Scientist: The target is a DinB family protein from Actinomycetes: MAIVPDTSDWTWVLERPCGACGLRAGAVAFDELPGLIRGNAAAWLPVLGRADAAVRPNDHTWSPLEYAAHVRDCCRLFDERLSRALHENDPQLADWDQDATAIAARYDLQDPETVGRELEAAAASVAEAFAAVPVGAQGRTARRSDGASFTVTTLGQYFLHDIVHHLHDVAGD

The starting binder is a nanobody, numbered sequentially along its chain: QLQLVESGGGLVQAGGSMRLSCAASRNIARYLVGWHRQAPGKQRELVAKIWERETDYADSVKGRFTISRDNTKNTVYLQMNSLKVEDTAVYYCAAERRLSFKIYWGQGTQVTVSS

Co-folded model of the target and the binder:
């Protein structure tokens, strides 16, 4: 039997409801992921249609547009991370600096309609990738740079929490 | 690059209290921040962590330790009450932006609990 990976840095997100967005990611069944990913992407379209979608609420908080561009790039990243977990044996996954990415790609200047189309396409791609995972592959592992491990299942659950949480970030609370 | 600096460690008698601070070089409101500790000859272990308003604690410290954050000062605190000799360790602050897999670590602060 494989030893259960140490995921202590984020175990609570997978084990209990997020206090902000309400999601208990660890309770999400694997076969629910594709539909939830697609539903999340669709919910971003009215967000991007807001008159002030490109306006930051303050100097330290991304605009709805910047969050949507981030979610698009999360979908692309996890499509790649999933592919590596399926096609390599226990790969070490690359770190990602999402703040540096947002600055370098100028999320603040991207077009809301273009971001919406790209987000939907990226979400569809990663949703299809998760839908295609055979049951026997759901336990395949991948590692963080610090050696901590995910399965394909916990990778998907962790990804889902981020994109759900960010939709909550733009709800105007 | 995010930098973390711990402070507040030192010598304290068993049953006493101490507060550790972890000062960040930039805004950490969207980071998962944790305190870890490493006693001599032991593996590093998570003590407490905070994400937004959600907190979690190792069983060995529940009810005695409290993690909190002040985002206006870019600082996370660990209040340690009812200290035991077994709490003696180097305490490290760590921060991670979710999904990044990149963890930033401080250099640590020594806490010594004498009987």

How does it sit?

Colleague: All structures and binding outcomes here are computed, not measured. In CDR3, binder Leu99 nestles against target Cys74, Phe78 and Tyr158, and binder Phe101 against target Arg81, Leu93, Arg144 and Phe150. CDR1 and CDR2 meet at target Trp12.

Scientist: Binder Arg97 hydrogen-bonds to target Gln98 and salt-bridges Asp99. Is R97Q predicted to be enhancing, neutral or detrimental for affinity?

Colleague: Enhancing, so this variant becomes the template for further swaps. The glutamine hydrogen-bonds to target Asp99, while binder Arg30 takes over the salt bridge and meets target Trp62, which may explain the gain.

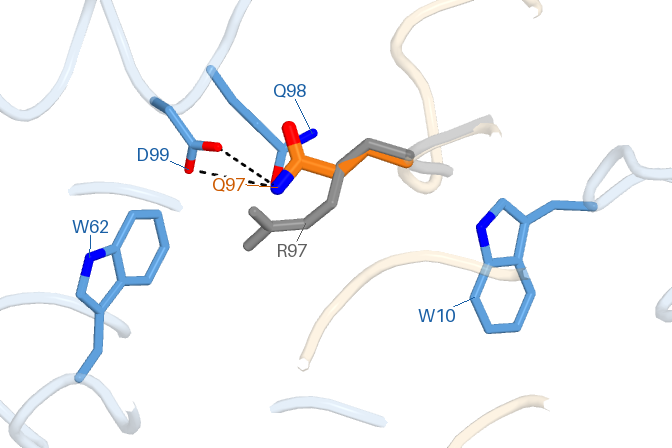
R97Q near target Gln98 and Asp99, with the old side chain gray, the new orange and target residues blue. In every panel, a dashed line is a polar contact in that particular model; some don't hold up in repeat predictions, and the text doesn't count them.

Scientist: Binder Glu96 salt-bridges target Arg144 and hydrogen-bonds with Trp10, but lies near acidic Asp9. What does E96W do to binding?

Colleague: It weakens predicted binding. Tryptophan touches target Trp10 and Arg144 without those polar bonds, which apparently outweigh any relief of charge repulsion.

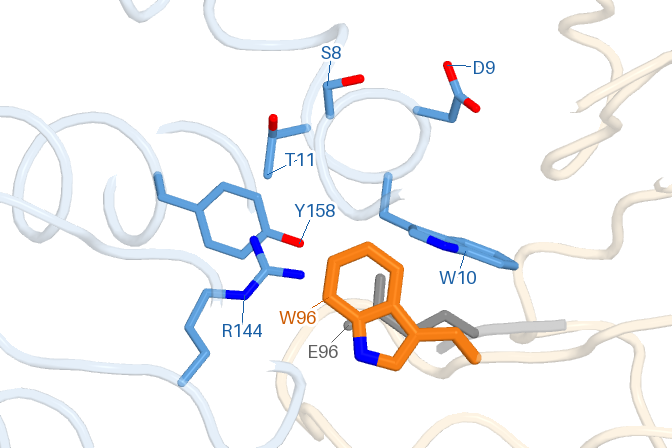
E96W beside target Asp9, Trp10 and Arg144.

Scientist: Binder Ser100 pairs backbone to backbone with target Trp96. What verdict would you give S100N?

Colleague: Unfavourable; modelled binding drops sharply. Asparagine keeps that pairing and adds packing and another hydrogen bond to the same residue, so the contacts don't explain the loss.

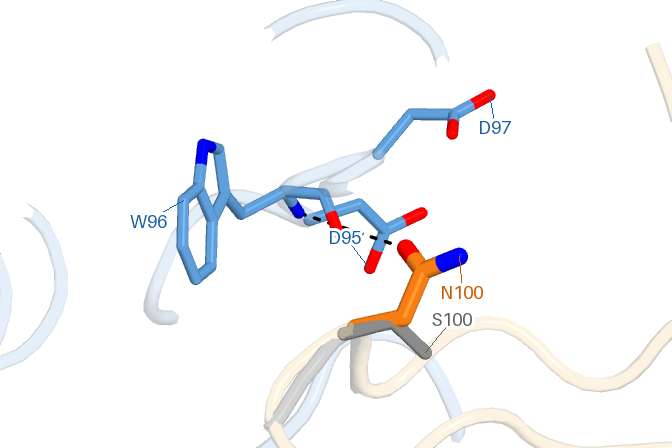
S100N alongside target Asp95, Trp96 and Asp97.

Scientist: In CDR1, Tyr31 hydrogen-bonds to target Asp99. Would the Y31R variant bind less well than the template?

Colleague: Yes, far less well by prediction. Arginine might seem suited to an aspartate, but no reliable pose emerges to show what happens.

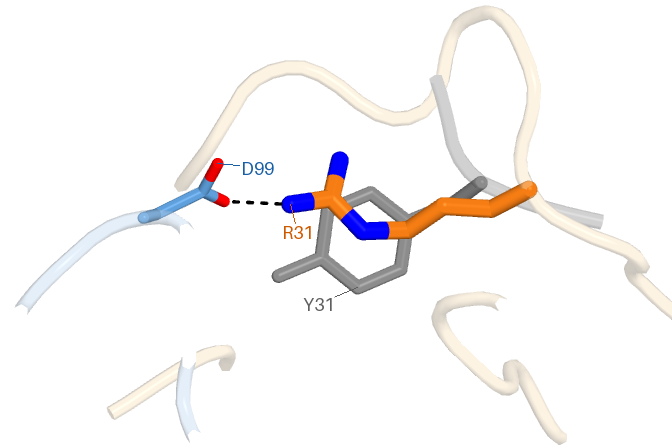
Y31R with target Asp99.

Scientist: In CDR2, Trp51 rests against target Trp10, Trp12, Cys18 and His165. Does W51Y weaken the interaction?

Colleague: No, the computed interaction is essentially unaffected, and the template stays. Tyrosine retains only target Trp12, suggesting that the larger ring's reach is dispensable.

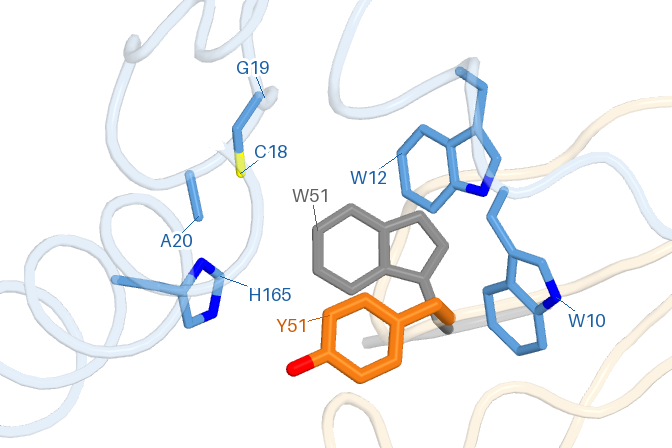
W51Y among target Trp10, Trp12, Cys18 and His165.

Scientist: Back to binder Tyr31 and its hydrogen bond with target Asp99. Pick the word for Y31K's binding: stronger or weaker?

Colleague: Weaker, by a wide predicted margin. Lysine salt-bridges that aspartate, while binder Ile103 loses target Asp146. With arginine also faring badly, positive charge seems a poor substitute for tyrosine's ring and hydroxyl.

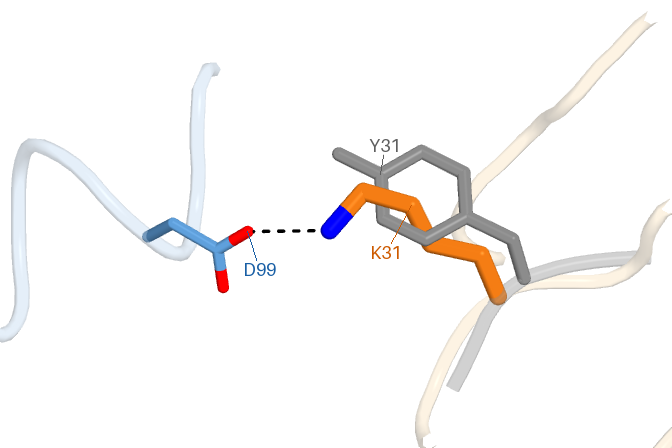
Y31K next to target Asp99.

Scientist: In CDR3, Ile103 leans on target Asp146. How would you classify I103N?

Colleague: Neutral for predicted affinity, and it isn't kept. Asparagine only grazes target Ser8, Asp9, Arg144 and Asp146, so isoleucine's packing probably contributes little.

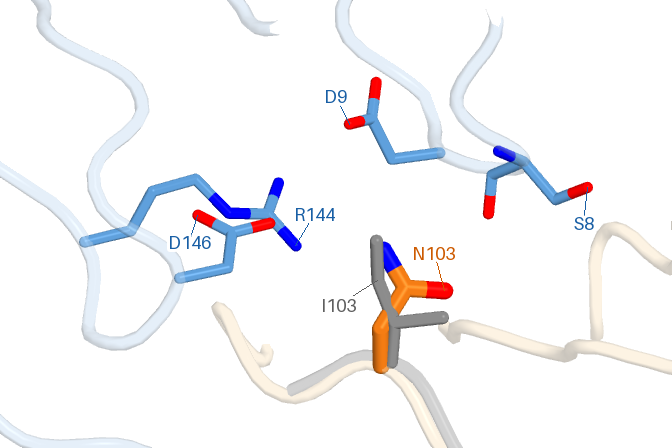
I103N near target Ser8, Asp9, Arg144 and Asp146.

Scientist: Binder Arg98 salt-bridges target Asp162 and contacts Trp10, Gln98, His161 and His165. Binder Ser100 and Lys102 meet target Trp96 and Asp95, respectively. What do R98P, S100G and K102R do together?

Colleague: Nothing notable; modelled binding holds steady, and the template stands. Proline loses the salt bridge but keeps target Trp10 and accepts a backbone hydrogen bond from Tyr158. The other two preserve their contacts. The bridge may be expendable, though the swaps could offset each other.

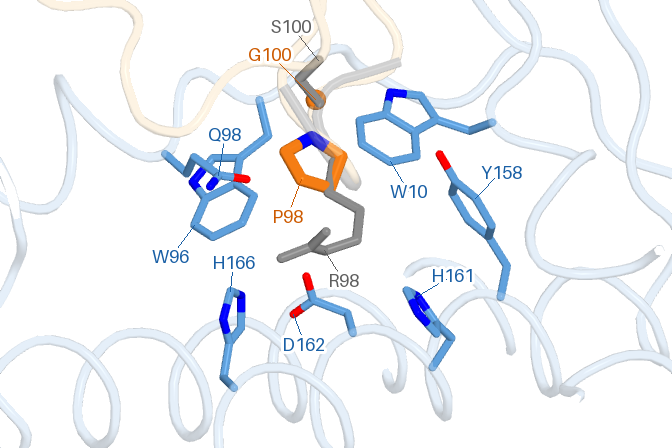
R98P and S100G with target Trp10, Trp96, Tyr158 and Asp162.

Scientist: In CDR1, Leu32 lies against target Trp10 and Trp12. What's your verdict on L32P?

Colleague: Unfavourable; expected binding falls steeply, and the pose is uncertain. Proline restricts the backbone and lacks an amide hydrogen, so it may distort the loop.

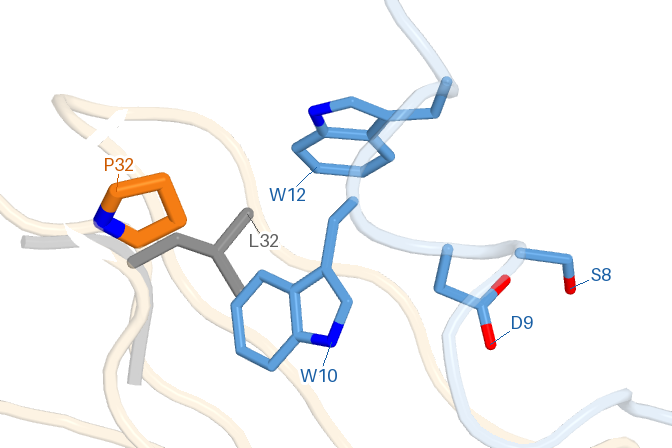
L32P with target Trp10 and Trp12.

Scientist: Would L32I, facing those same tryptophans, bind less well than the template?

Colleague: No, about as well in the prediction, so leucine stays. Isoleucine still touches target Trp10, and a similar hydrophobic side chain seems sufficient.

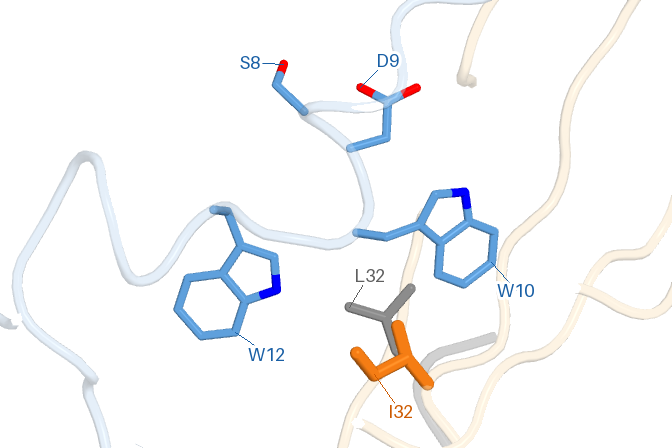
L32I beside target Trp10 and Trp12.

Scientist: Binder Ala29 skims target His60, binder Ser100 pairs with target Trp96, and binder Ile103 touches target Asp146. Does combining A29H, S100Y and I103H weaken the interaction?

Colleague: Yes, it greatly weakens the computed interaction, leaving no dependable pose. Three new rings might crowd the interface, but no single swap can be blamed.

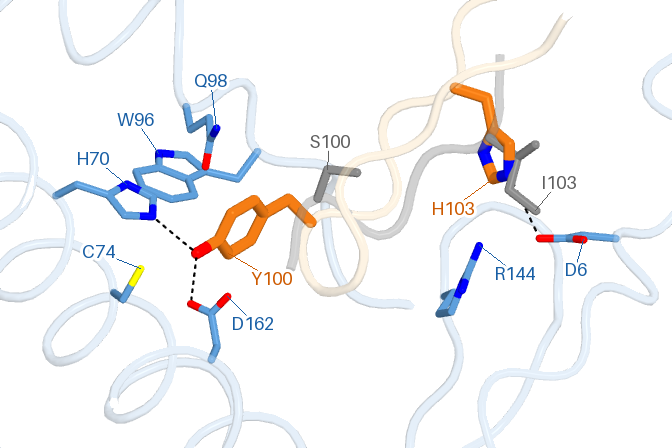
S100Y and I103H with target Trp96, Gln98 and Arg144.

Scientist: Binder Phe101 sits among target Arg81, Leu93, Arg144, Phe150 and Tyr158. Is binding stronger or weaker with F101D?

Colleague: Much weaker, as modelled. Aspartate hydrogen-bonds to target Ser145 but gives up most of the packing and approaches acidic Asp95 and Asp146. Binder Ser100 also loses its backbone pairing. Lost hydrophobic contact and charge repulsion probably both matter.

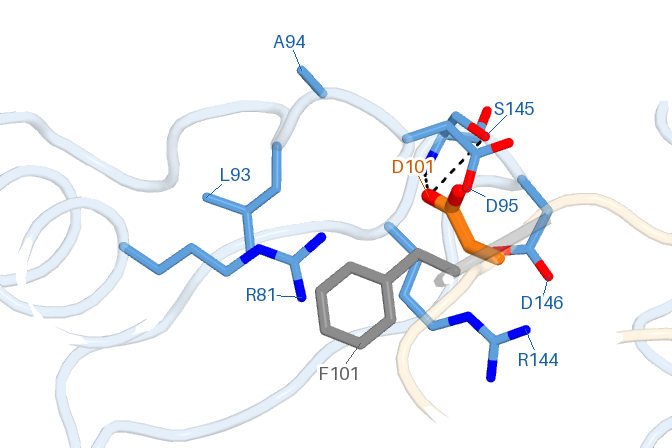
F101D among target Leu93, Asp95, Arg144, Ser145 and Asp146.

Scientist: Binder Trp51 covers the patch around target Trp12, binder Arg98 salt-bridges target Asp162, and binder Ile103 touches target Asp146. Classify W51F, R98S and I103T together: enhancing, neutral or detrimental?

Colleague: Enhancing for predicted affinity, and all three enter the template. Phenylalanine meets target Trp10 and His165, serine hydrogen-bonds to target Asp162, and threonine to target Arg144. Binder Leu99 also gains target Phe159. Smaller side chains may let the loops settle better, though the credit can't be divided.

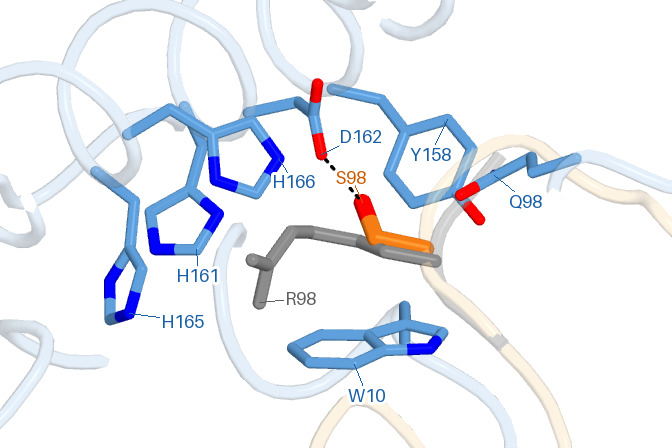
R98S near target Trp10, Gln98 and Asp162.

Scientist: Binder Gln97 hydrogen-bonds to target Trp10 and Asp99, and binder Ser98 to target Gln98 and Asp162. Binder Tyr104 brushes target Asp97. What do Q97T, S98A and Y104H do?

Colleague: They weaken predicted binding substantially. The pose shifts: threonine bonds to target Gln98, alanine rests on target Trp10 and Tyr158, and histidine finds no lasting partner. The earlier hydrogen bonds vanish, as does binder Arg30's salt bridge, plausibly explaining the combined cost.

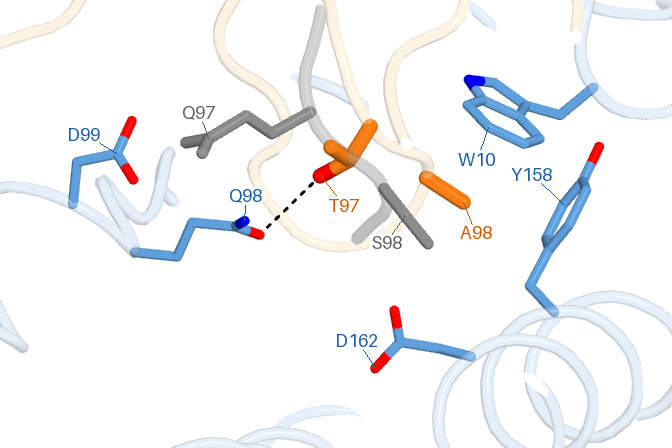
Q97T and S98A with target Trp10, Gln98, Asp99 and Asp162.

Scientist: In CDR1, Arg30 touches target Trp62 and Tyr67, hydrogen-bonds to Gln98 and salt-bridges Asp99. What verdict does R30Y get?

Colleague: Unfavourable; computed binding goes far down. Tyrosine moves to target His161, Asp162, His165 and His166, where a neutral ring apparently cannot make up for the lost charge pairing.

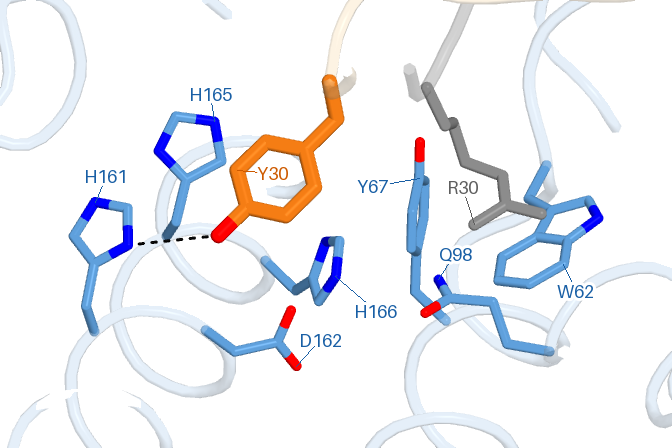
R30Y with target Trp62, Tyr67, His161 and His165.

Scientist: Binder Arg26 salt-bridges target Asp97 and Asp99, binder Asn27 bonds to target His60's backbone, and binder Phe101 lies against target Leu93 and Phe150. Would a variant with R26I, N27S and F101I bind less well?

Colleague: Yes, it is expected to bind far less well. Its placement is too uncertain to read contacts from. Removing both a charge and an aromatic ring could be responsible, but their effects aren't separated.

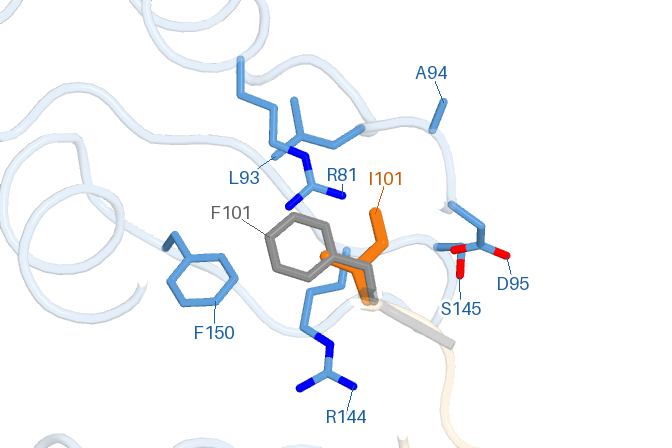
F101I with target Arg81, Leu93, Arg144 and Phe150.

Scientist: Binder Gln97 contacts target Trp10, Gln98 and Asp99. Does Q97R, restoring the starting residue, weaken the interaction?

Colleague: No, the modelled interaction tightens, and this becomes the template. Arginine salt-bridges target Asp99 and lies against Trp62 and Gln98. Binder Arg30 switches to target Asp169, and framework His36 bonds to target Asp9. Each arginine now has its own acidic partner. Since glutamine was favoured earlier, the preference probably depends on the three intervening swaps.

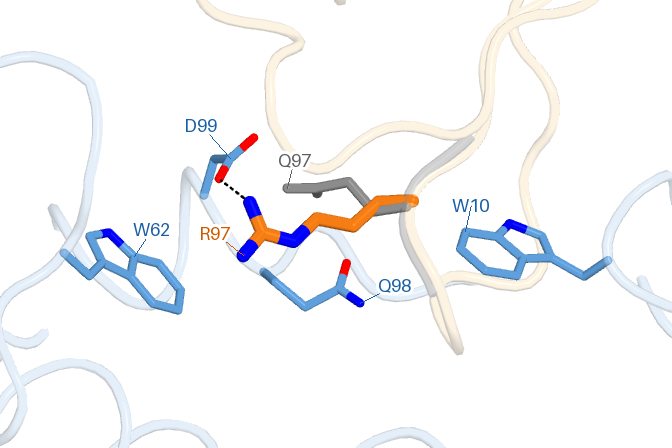
Q97R beside target Trp62, Gln98 and Asp99.

Scientist: Which design is best overall?

Colleague: The one carrying W51F, R98S and I103T, predicted to bind far better than the start: QLQLVESGGGLVQAGGSMRLSCAASRNIARYLVGWHRQAPGKQRELVAKIFERETDYADSVKGRFTISRDNTKNTVYLQMNSLKVEDTAVYYCAAERSLSFKTYWGQGTQVTVSS

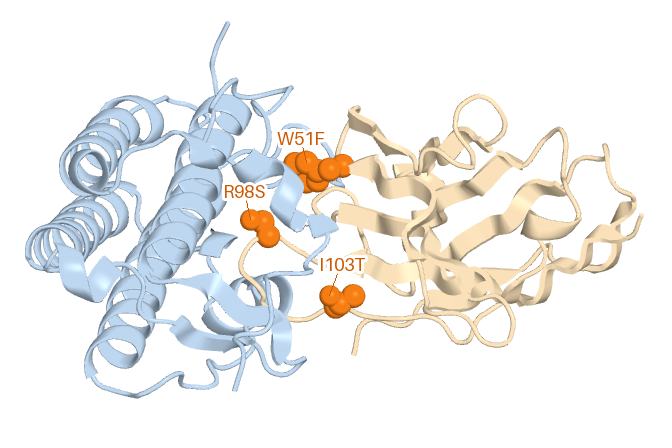
The final complex, with the target pale blue, the binder pale orange and side chains differing from the start as orange spheres.

Scientist: So what does this target want from a binder?

Colleague: The predictions favour hydrophobic CDR3 anchors: a ring at binder position 101 and, judging from contacts alone, leucine at 99. Between them, a small residue at 100 suits the backbone pairing with target Trp96. Target Trp10 and Trp12 suit an aliphatic residue at binder position 32 and an aromatic one at 51.

Around these, they favour binder Glu96 opposite target Arg144, binder Tyr31 opposite target Asp99, and arginines at 26, 30 and, depending on context, 97 facing the target's aspartates. Small hydroxyl side chains at binder positions 98 and 103 do well in combination with Phe51. They argue against proline at 32, positive charge at 31, bulk at 100, aspartate at 101, and trading the charges at 30 or 96 for aromatic rings.